Side-chain replacements in a minibinder against a bacterial uracil-DNA glycosylase-like protein

The surface this binder covers is made of loops and neighbouring stretches of helix on a bacterial uracil-DNA glycosylase-like domain-containing protein. It includes a nonpolar patch of proline, leucine and methionine, a glycine-rich loop, and a scattering of charged side chains, mostly lysines. All structures here are predicted, and every change in binding is a computational model's assessment of those structures, not a measurement.

The target sequence is: MKIIDVKEDHGINGLVNLQNQISQCRLCQDTFGFEPHPIVLGNHNARIMQISQAPSKSVHETGKPFNDASGRKLRREWYRISDEEFYNPDNFYIASIAHCYPGKAPGGGDCRPPKICAKRWLLKEMGLVDNEIYIIIGGIAAEFFFPGEKITALAFEDKQINGKPTYILPHPSPLNMKWFKDYPQFTEKRILKIQKEVHKVLGIKSLT

The starting binder, with 72 residues and three helices, is: SLTPAEREARAIRRFLGALEEAIRDHLDGGADRSLREQLLAAAEELRRMQGRLTLEQMIDRFFPVLDRVERQ

The predicted pose of the binder on its target:
């Protein structure tokens, strides 16, 4: 009779098995007709779980999330951390509502991420990753967790998911600059509080 | 170190560079080619106006164009 040791390294083994399943997933090709390239990045002990809507086309092509102007703003201006700190899988678990780039909508912009992906995979990832905080990026991801609440309110509120502190960021894209002009207190004050929390959780000493 | 004018010029250069990158990444090929070309043309017009507009004025000129393009 084989004895399964379910108590030791179970979280590590459970997540690795889930990530392998996600990486092999092709369900949206059959259902929606787009080419799967599931993006999976992070370890079970990542201190921050960062959840956005879906990989961009650039991420689909390169496999590296946030390697664009939005990602540079996020790391250099908002978090004020190095590339090495951001891409360390023990610091950030980088997740999305949908793990694959869903293609372009007929009117331009990206297709909406299929919610079935979050229900099939993301919620399981959230149960297996032992993060201290969540960071939710963009209105689509925010709507998934806080339906009916507006991003303009959520961006200034301290929320919780499963009892863990949760911070909502508007998307850092330059295509969102009107919002930042209309709500300047976000970049002037709110992001500094979130930056301090990120530094605290990652064990990074504050500059000055 | 940098004067207020130099800081503004740097902010404008960063905005315009990031904007072009985002337009190319977000509004790629296919059916949205005309929309991407309209937005790139608007961004190029703003680039030609460096030194004449503030960052806020550039945002105010660009985002009505984006809003119009997205309604198509």
């Amino acid at each position: 009779m084989k004895i399964i040791d379910v108590k030791e390294d179970h979280g590590i083994n459970g997540l690795v098995n889930l990530q392998n399943q996600i990486s092999q997933c092709r369900l949206c090709q059959d259902t929606f007709g787009f080419e799967p390239h599931p993006i999976v990045l992070g370890n079970h002990n990542a201190r921050i779980m960062q959840i956005s809507q879906a990989p961009s086309k650039s991420v689909h092509e390169t496999g590296k999330p946030f390697n664009d102007a939005s990602g540079r703003k996020l790391r250099r201006e908002w978090y004020r951390i190095s590339d090495e700190e951001f891409y360390n899988p023990d610091n950030f678990y980088i997740a999305s509502i949908a793990h694959c780039y869903p293609g372009k909508a007929p009117g331009g912009g990206d297709c909406r991420p299929p919610k079935i992906c979050a229900k099939r995979w993301l919620l399981k990832e959230m149960g297996l990753v032992d993060n201290e905080i969540y960071i939710i990026i963009g209105g689509i991801a925010a709507e998934f967790f806080f339906p009916g609440e507006k991003i303009t309110a959520l961006a200034f509120e301290d929320k919780q998911i499963n009892g863990k502190p949760t911070y909502i960021l508007p998307h850092p894209s330059p295509l969102n600059m009107k919002w930042f002009k209309d709500y300047p207190q976000f970049t002037e004050k709110r992001i500094l509080k979130i930056q301090k929390e990120v530094h605290k959780v990652l064990g990074i000493k504050s500059l000055t | 170190s940098l004067t207020p004018a130099e800081r503004e010029a740097r902010a404008i250069r960063r905005f315009l560079g990031a904007l072009e990158e985002a337009i190319r990444d977000h509004l790629d090929g296919g059916a949205d080619r005309s929309l991407r070309e309209q937005l790139l043309a608007a961004a190029e017009e703003l680039r030609r106006m460096q030194g004449r507009l503030t960052l806020e004025q550039m945002i105010d000129r660009f985002f009505p164009v984006l809003d119009r393009v997205e309604r198509q």

The target's nonpolar patch consists of Pro174, Leu175 and Met177, followed along the chain by Lys178 and Lys181. At the start, Phe15, Ala18, Leu19, Ala22 and His26 of the binder's first helix rest on this patch, while Ile59 and Phe63 of its third helix span the patch and the lysines. Binder Glu21 pairs with target Arg72, and binder Asp28 with target Lys57. The glycine-rich target loop, Lys104 to Gly109, meets the end of the first helix and the loop after it. Each design is made from, and compared with, the best sequence so far, called the parent sequence.

The first design carries H26K, which is expected to help binding. Binder His26, at the end of the first helix, lies against target Leu175 and has a backbone hydrogen bond with target Lys104. Lysine keeps both interactions, its long aliphatic stem being a reasonable partner for a leucine. Since the contacts are the same, they do not explain the gain. Lys26 becomes part of the parent sequence.

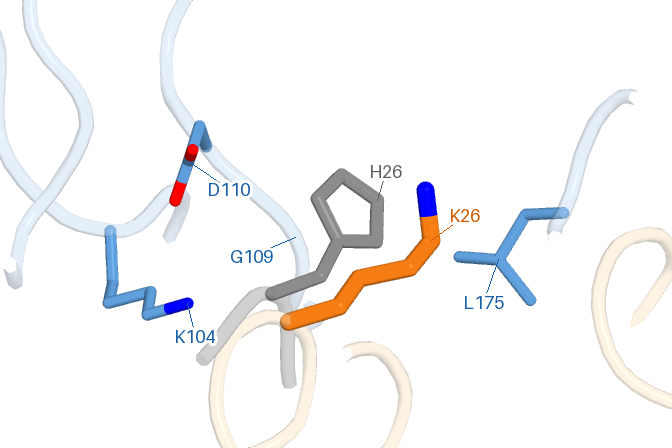
H26K is shown with target Lys104, Gly109, Asp110 and Leu175, with the old side chain in gray, the new one in orange and target residues in blue. Only one of the repeated predictions is pictured each time, with dashes for its possible hydrogen bonds; the text counts only contacts that most of the models share.

D67E, in the third helix, is expected to hurt badly. Binder Asp67 has no stable contact with the target, yet with glutamate there the binder can no longer be placed with confidence. The replacement keeps the charge and adds only a methylene group, and nothing at the interface accounts for so large an effect. Asp67 stays.

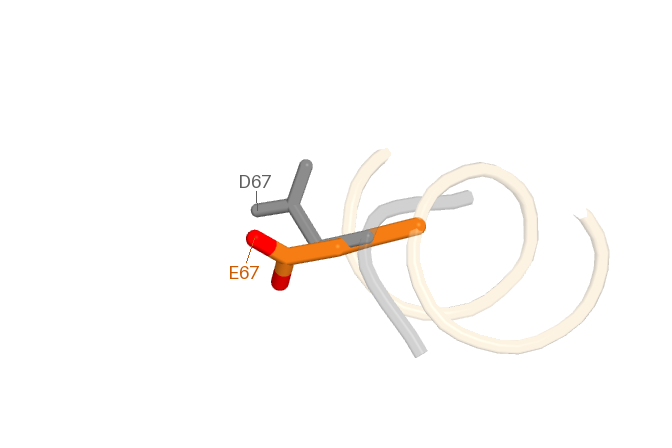
D67E is shown on the binder, with no target residue near enough to draw.

With I59K, also in the third helix, the replacement is expected to hurt. Binder Ile59 packs against target Met177, Lys178 and Lys181, whereas lysine only grazes Met177. The rest of the interface shifts too. Binder Phe15, Ala18 and Leu19 come off target Pro174, binder Phe62 and Leu66 pick up target Met177 and Leu175 respectively, and binder Arg14 approaches the like-charged target Arg76. Giving up nonpolar packing for a positive charge beside the target's lysines is a plausible cost in this parent sequence, which keeps its isoleucine.

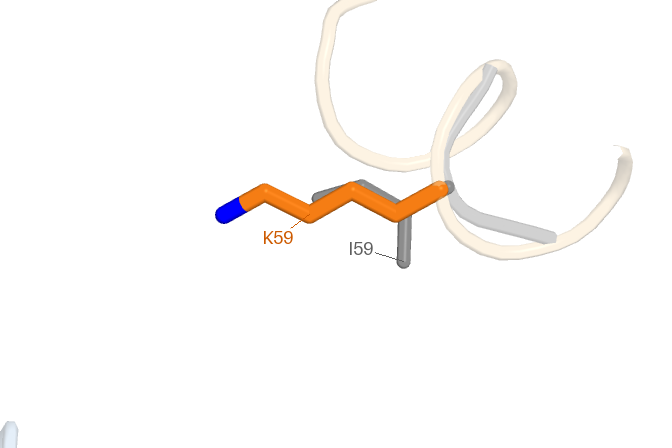
I59K is shown with the old binder laid onto the new pose, and no target residue near enough to draw.

The next design, F62R, is expected to hurt a great deal. Binder Phe62, on the third helix, makes only glancing contact with target Leu175, and the arginine variant has no reliably predicted binding position. So light a contact hardly explains the loss. The ring may support the binder's own helical packing, or arginine may be unwelcome near target Lys178, but both are inferences. The replacement is dropped.

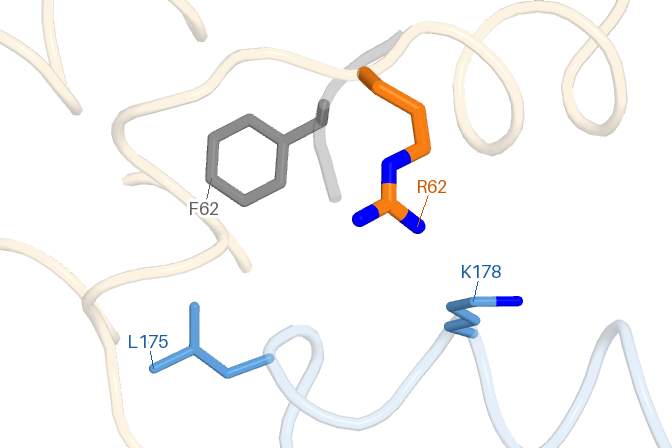
F62R is shown with target Leu175 and Lys178, the variant laid onto the earlier design's pose.

Together, L19F+E56Q are expected to hurt severely. In the parent sequence, Leu19 of the first helix rests on target Pro174, and Glu56 of the third lies against target Lys181 and forms a salt bridge with it. The variant yields no trustworthy complex. A bulkier ring could crowd the proline, and a neutral amide cannot make the salt bridge, but the damage cannot be assigned to either replacement alone. Neither is kept.

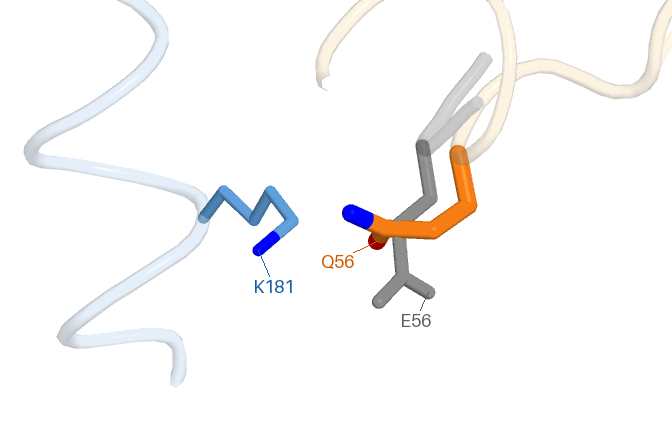
E56Q is shown with target Lys181, the variant laid onto the earlier design's pose.

A22G, in the first helix, is expected to hurt greatly. The methyl group of binder Ala22 sits against target Pro174 and Leu175, and without it the binder's placement becomes uncertain. Glycine removes that nonpolar contact and also tends to destabilize a helix, so either effect could contribute. The parent sequence retains alanine.

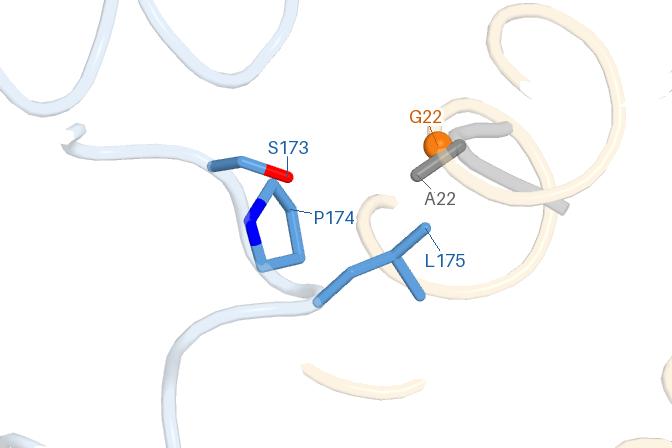
A22G is shown with target Ser173, Pro174 and Leu175.

Back on the third helix, I59T is expected to hurt sharply. Where binder Ile59 lies against target Met177, Lys178 and Lys181, threonine leaves no dependable arrangement to inspect. It is branched like isoleucine, but shorter, more polar and less suited to a helix. It probably covers the methionine and the lysine stems poorly, and its short reach may be why it fares worse than lysine at this position. Ile59 remains.

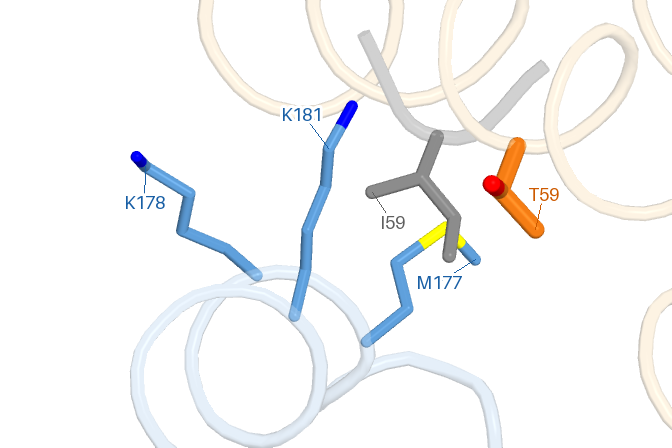
I59T is shown with target Met177, Lys178 and Lys181.

One helical turn along, F63I is expected to help. Binder Phe63 contacts target Leu175, Met177 and Lys178; isoleucine gives up Leu175, keeps the others and reaches Lys181. Binder Phe62 and Leu66 now settle on target Met177, while binder Phe15, Ala18 and Leu19 lose their packing on target Pro174. The smaller aliphatic side chain seems to let the third helix gather around the methionine. The same Pro174 contacts disappear with I59K, so their loss alone does not decide the outcome. Ile63 is carried forward alongside Lys26.

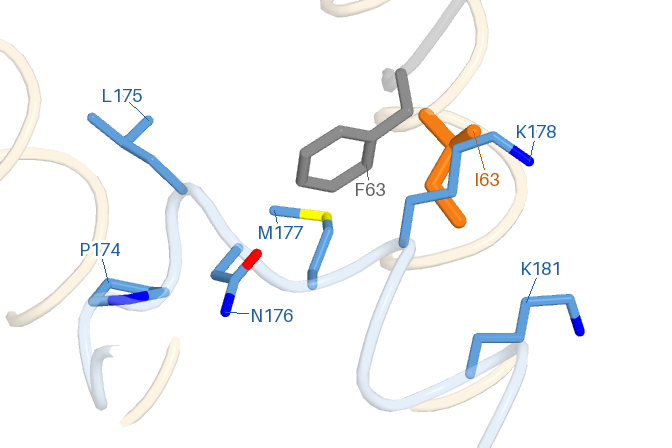
F63I is shown with target Pro174, Leu175, Asn176, Met177, Lys178 and Lys181.

The design with D60Y is expected to hurt binding. Binder Asp60, on the third helix, forms a salt bridge with target Lys181, and tyrosine simply leans on that lysine. An aromatic ring can cover a lysine's stem but cannot balance its charge, which suggests that the ion pair is worth more here than the added packing. Asp60 is retained.

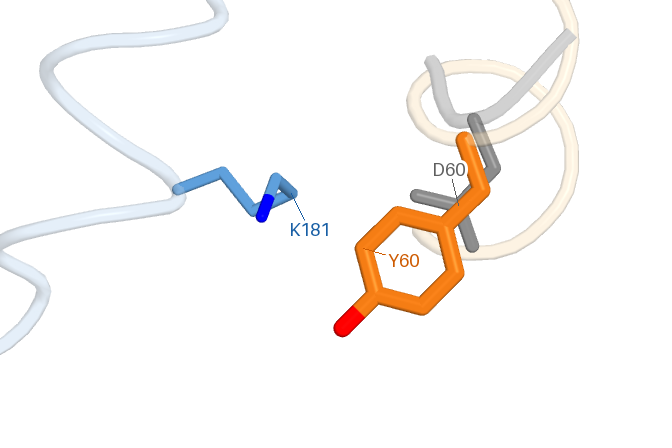
D60Y is shown with target Lys181.

As a pair, D32S+L35K are expected to help. Binder Asp32, in the loop after the first helix, packs against target Gly108, while serine only brushes Gly107 and Gly108. At binder position 35, in the second helix, leucine and lysine alike just reach target Gly107. The new interaction is elsewhere, a hydrogen bond between the backbones of binder Lys26 and target Gly109. Glycines leave their main chain accessible, and the replacements may let the binder fit against it better, though their separate shares are unknown. Both enter the parent sequence.

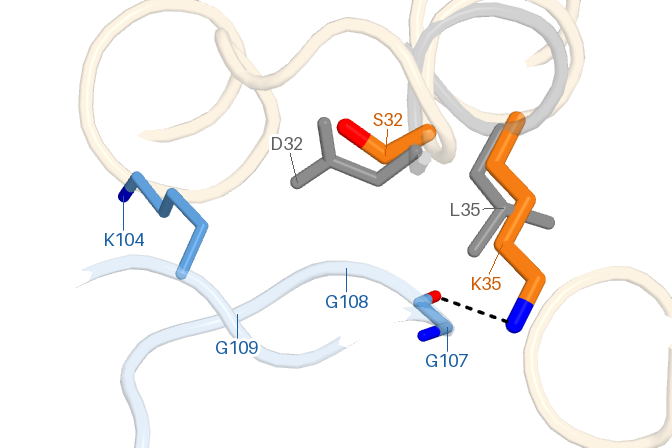
D32S+L35K is shown with target Lys104, Gly107, Gly108 and Gly109.

In the same binder loop, L27Y is expected to help. Binder Leu27 scarcely reaches target Gly109, whereas tyrosine lies against Gly108. Binder Asp28 also gains packing on target Lys104, although binder Lys26 loses its backbone hydrogen bond with that residue. A flat ring suits the exposed peptide surface of a glycine, which is a likely source of the predicted gain. Tyr27 is kept.

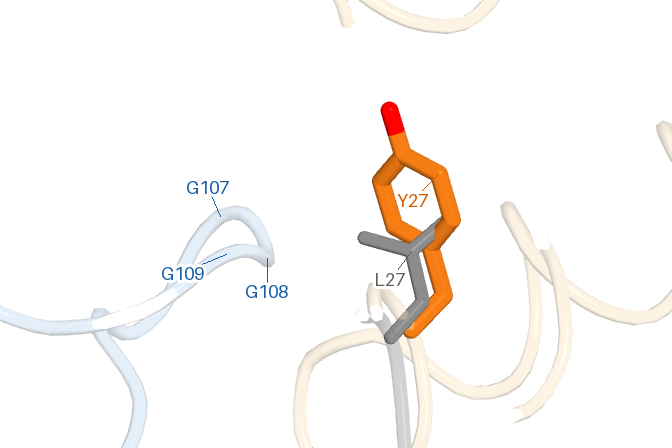
L27Y is shown with target Gly107, Gly108 and Gly109.

The A22L replacement is expected to hurt considerably. Leucine at this first-helix position keeps alanine's contacts with target Pro174 and Leu175 and adds Ala69 and Ser173. Binder Phe15 also regains target Pro174, and binder Asp25 forms a salt bridge with target Lys104. These added contacts do not explain a large loss. Taken with the glycine result, the outcome suggests a close approach where a methyl group fits and a larger side chain strains the interface. Ala22 stays.

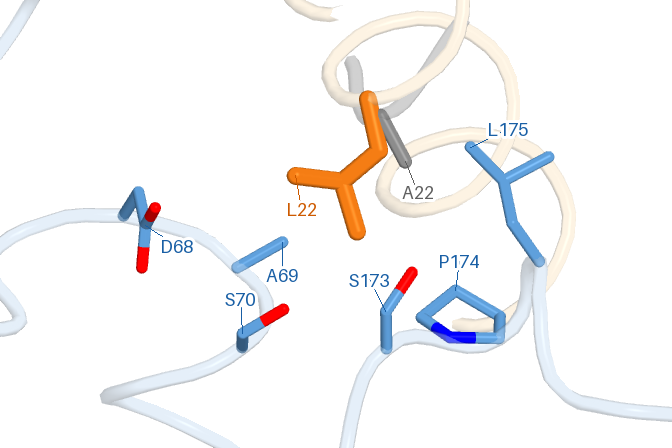
A22L is shown with target Asp68, Ala69, Ser70, Ser173, Pro174 and Leu175.

For R52V+I59K, binding is expected to stay about the same. Binder position 52, in a loop, has no lasting target contact as either arginine or valine. In this parent sequence Ile59 packs only against target Met177, and lysine preserves that contact. Binder Glu56 gains a salt bridge with target Lys181, while binder Ala31 leaves target Pro106. Lysine may be easier to accept now that position 59 no longer rests on the target's lysines, but compensation by R52V cannot be excluded. The parent sequence is unchanged.

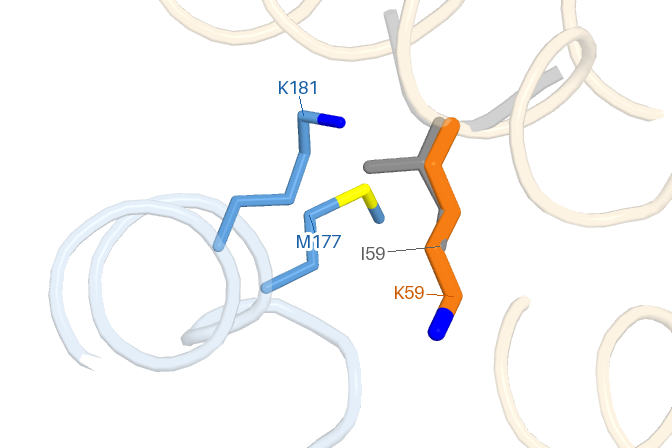
I59K is shown with target Met177 and Lys181.

The combination A31V+F62R is expected to hurt heavily. Binder Ala31, in the loop after the first helix, sits on target Pro106, and binder Phe62 now rests on target Met177. With both replaced, no convincing complex is predicted. F62R is very damaging by itself in an earlier parent sequence and could be sufficient here, so little can be concluded about valine. Neither replacement goes forward.

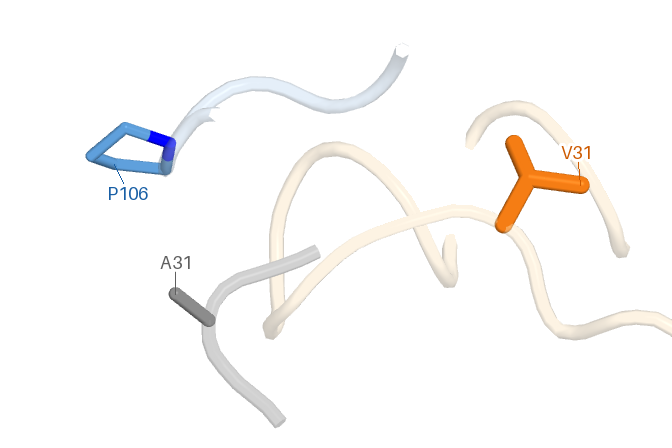
A31V is shown with target Pro106, the variant laid onto the earlier design's pose.

L19I, in the first helix, is expected to make little difference. Binder Leu19 by now only skims target Pro174, Leu175 and Met177, and isoleucine does likewise. Binder Ala18 regains target Pro174 and binder Glu56 pairs with target Lys181, without a clear predicted benefit. The position appears to tolerate a similarly sized aliphatic side chain. Leu19 is left in place.

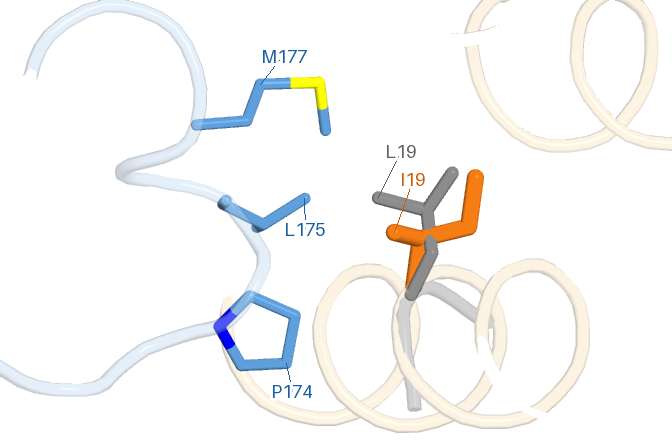
L19I is shown with target Pro174, Leu175 and Met177.

The best design in the series carries H26K+L27Y+D32S+L35K+F63I. It ranks far above the start in predicted binding, and its interface is modelled with confidence.

Its sequence is: SLTPAEREARAIRRFLGALEEAIRDKYDGGASRSKREQLLAAAEELRRMQGRLTLEQMIDRFIPVLDRVERQ

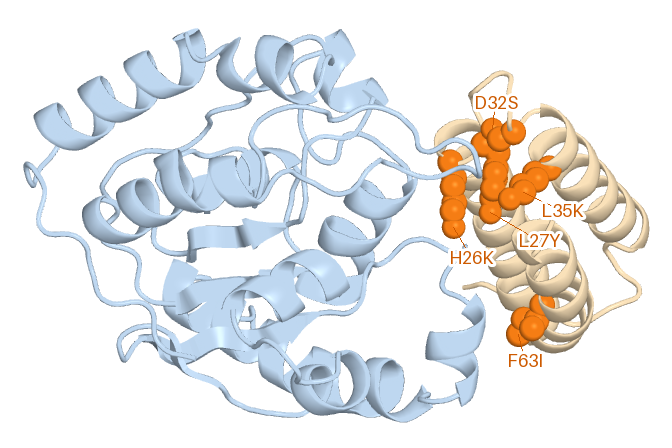
The whole final complex is shown with the target in pale blue, the binder in pale orange and the side chains that differ from the start as orange spheres.

Against this target, the predictions favor nonpolar cover for Met177, supplied by binder Phe15, Ile59, Phe62 and Ile63, with isoleucine preferred to phenylalanine at position 63. Next to these, binder Leu66 and Lys26 cover target Leu175, and binder position 22 does best as alanine against target Pro174 and Leu175. At the glycine-rich loop they favor a close fit to the main chain: binder Tyr27 on target Gly108, binder Ala31 on target Pro106, and hydrogen bonds from binder Lys26 and Lys35 to the backbones of target Gly109 and Gly107, as seen in the final model. Binder Ser32 and Lys35 are supported only as a pair.

Acidic binder residues meet the surrounding positive charges, Glu21 with target Arg72, Asp28 with target Lys57 and Asp60 with target Lys181, although of these only Asp60 is tested by replacement. The predictions argue against glycine or leucine at binder position 22, threonine at 59, tyrosine at 60, arginine at 62 and, for no evident reason, glutamate at 67. They also disfavor L19F+E56Q as a pair, and lysine at 59 when that position packs against the target's own lysines.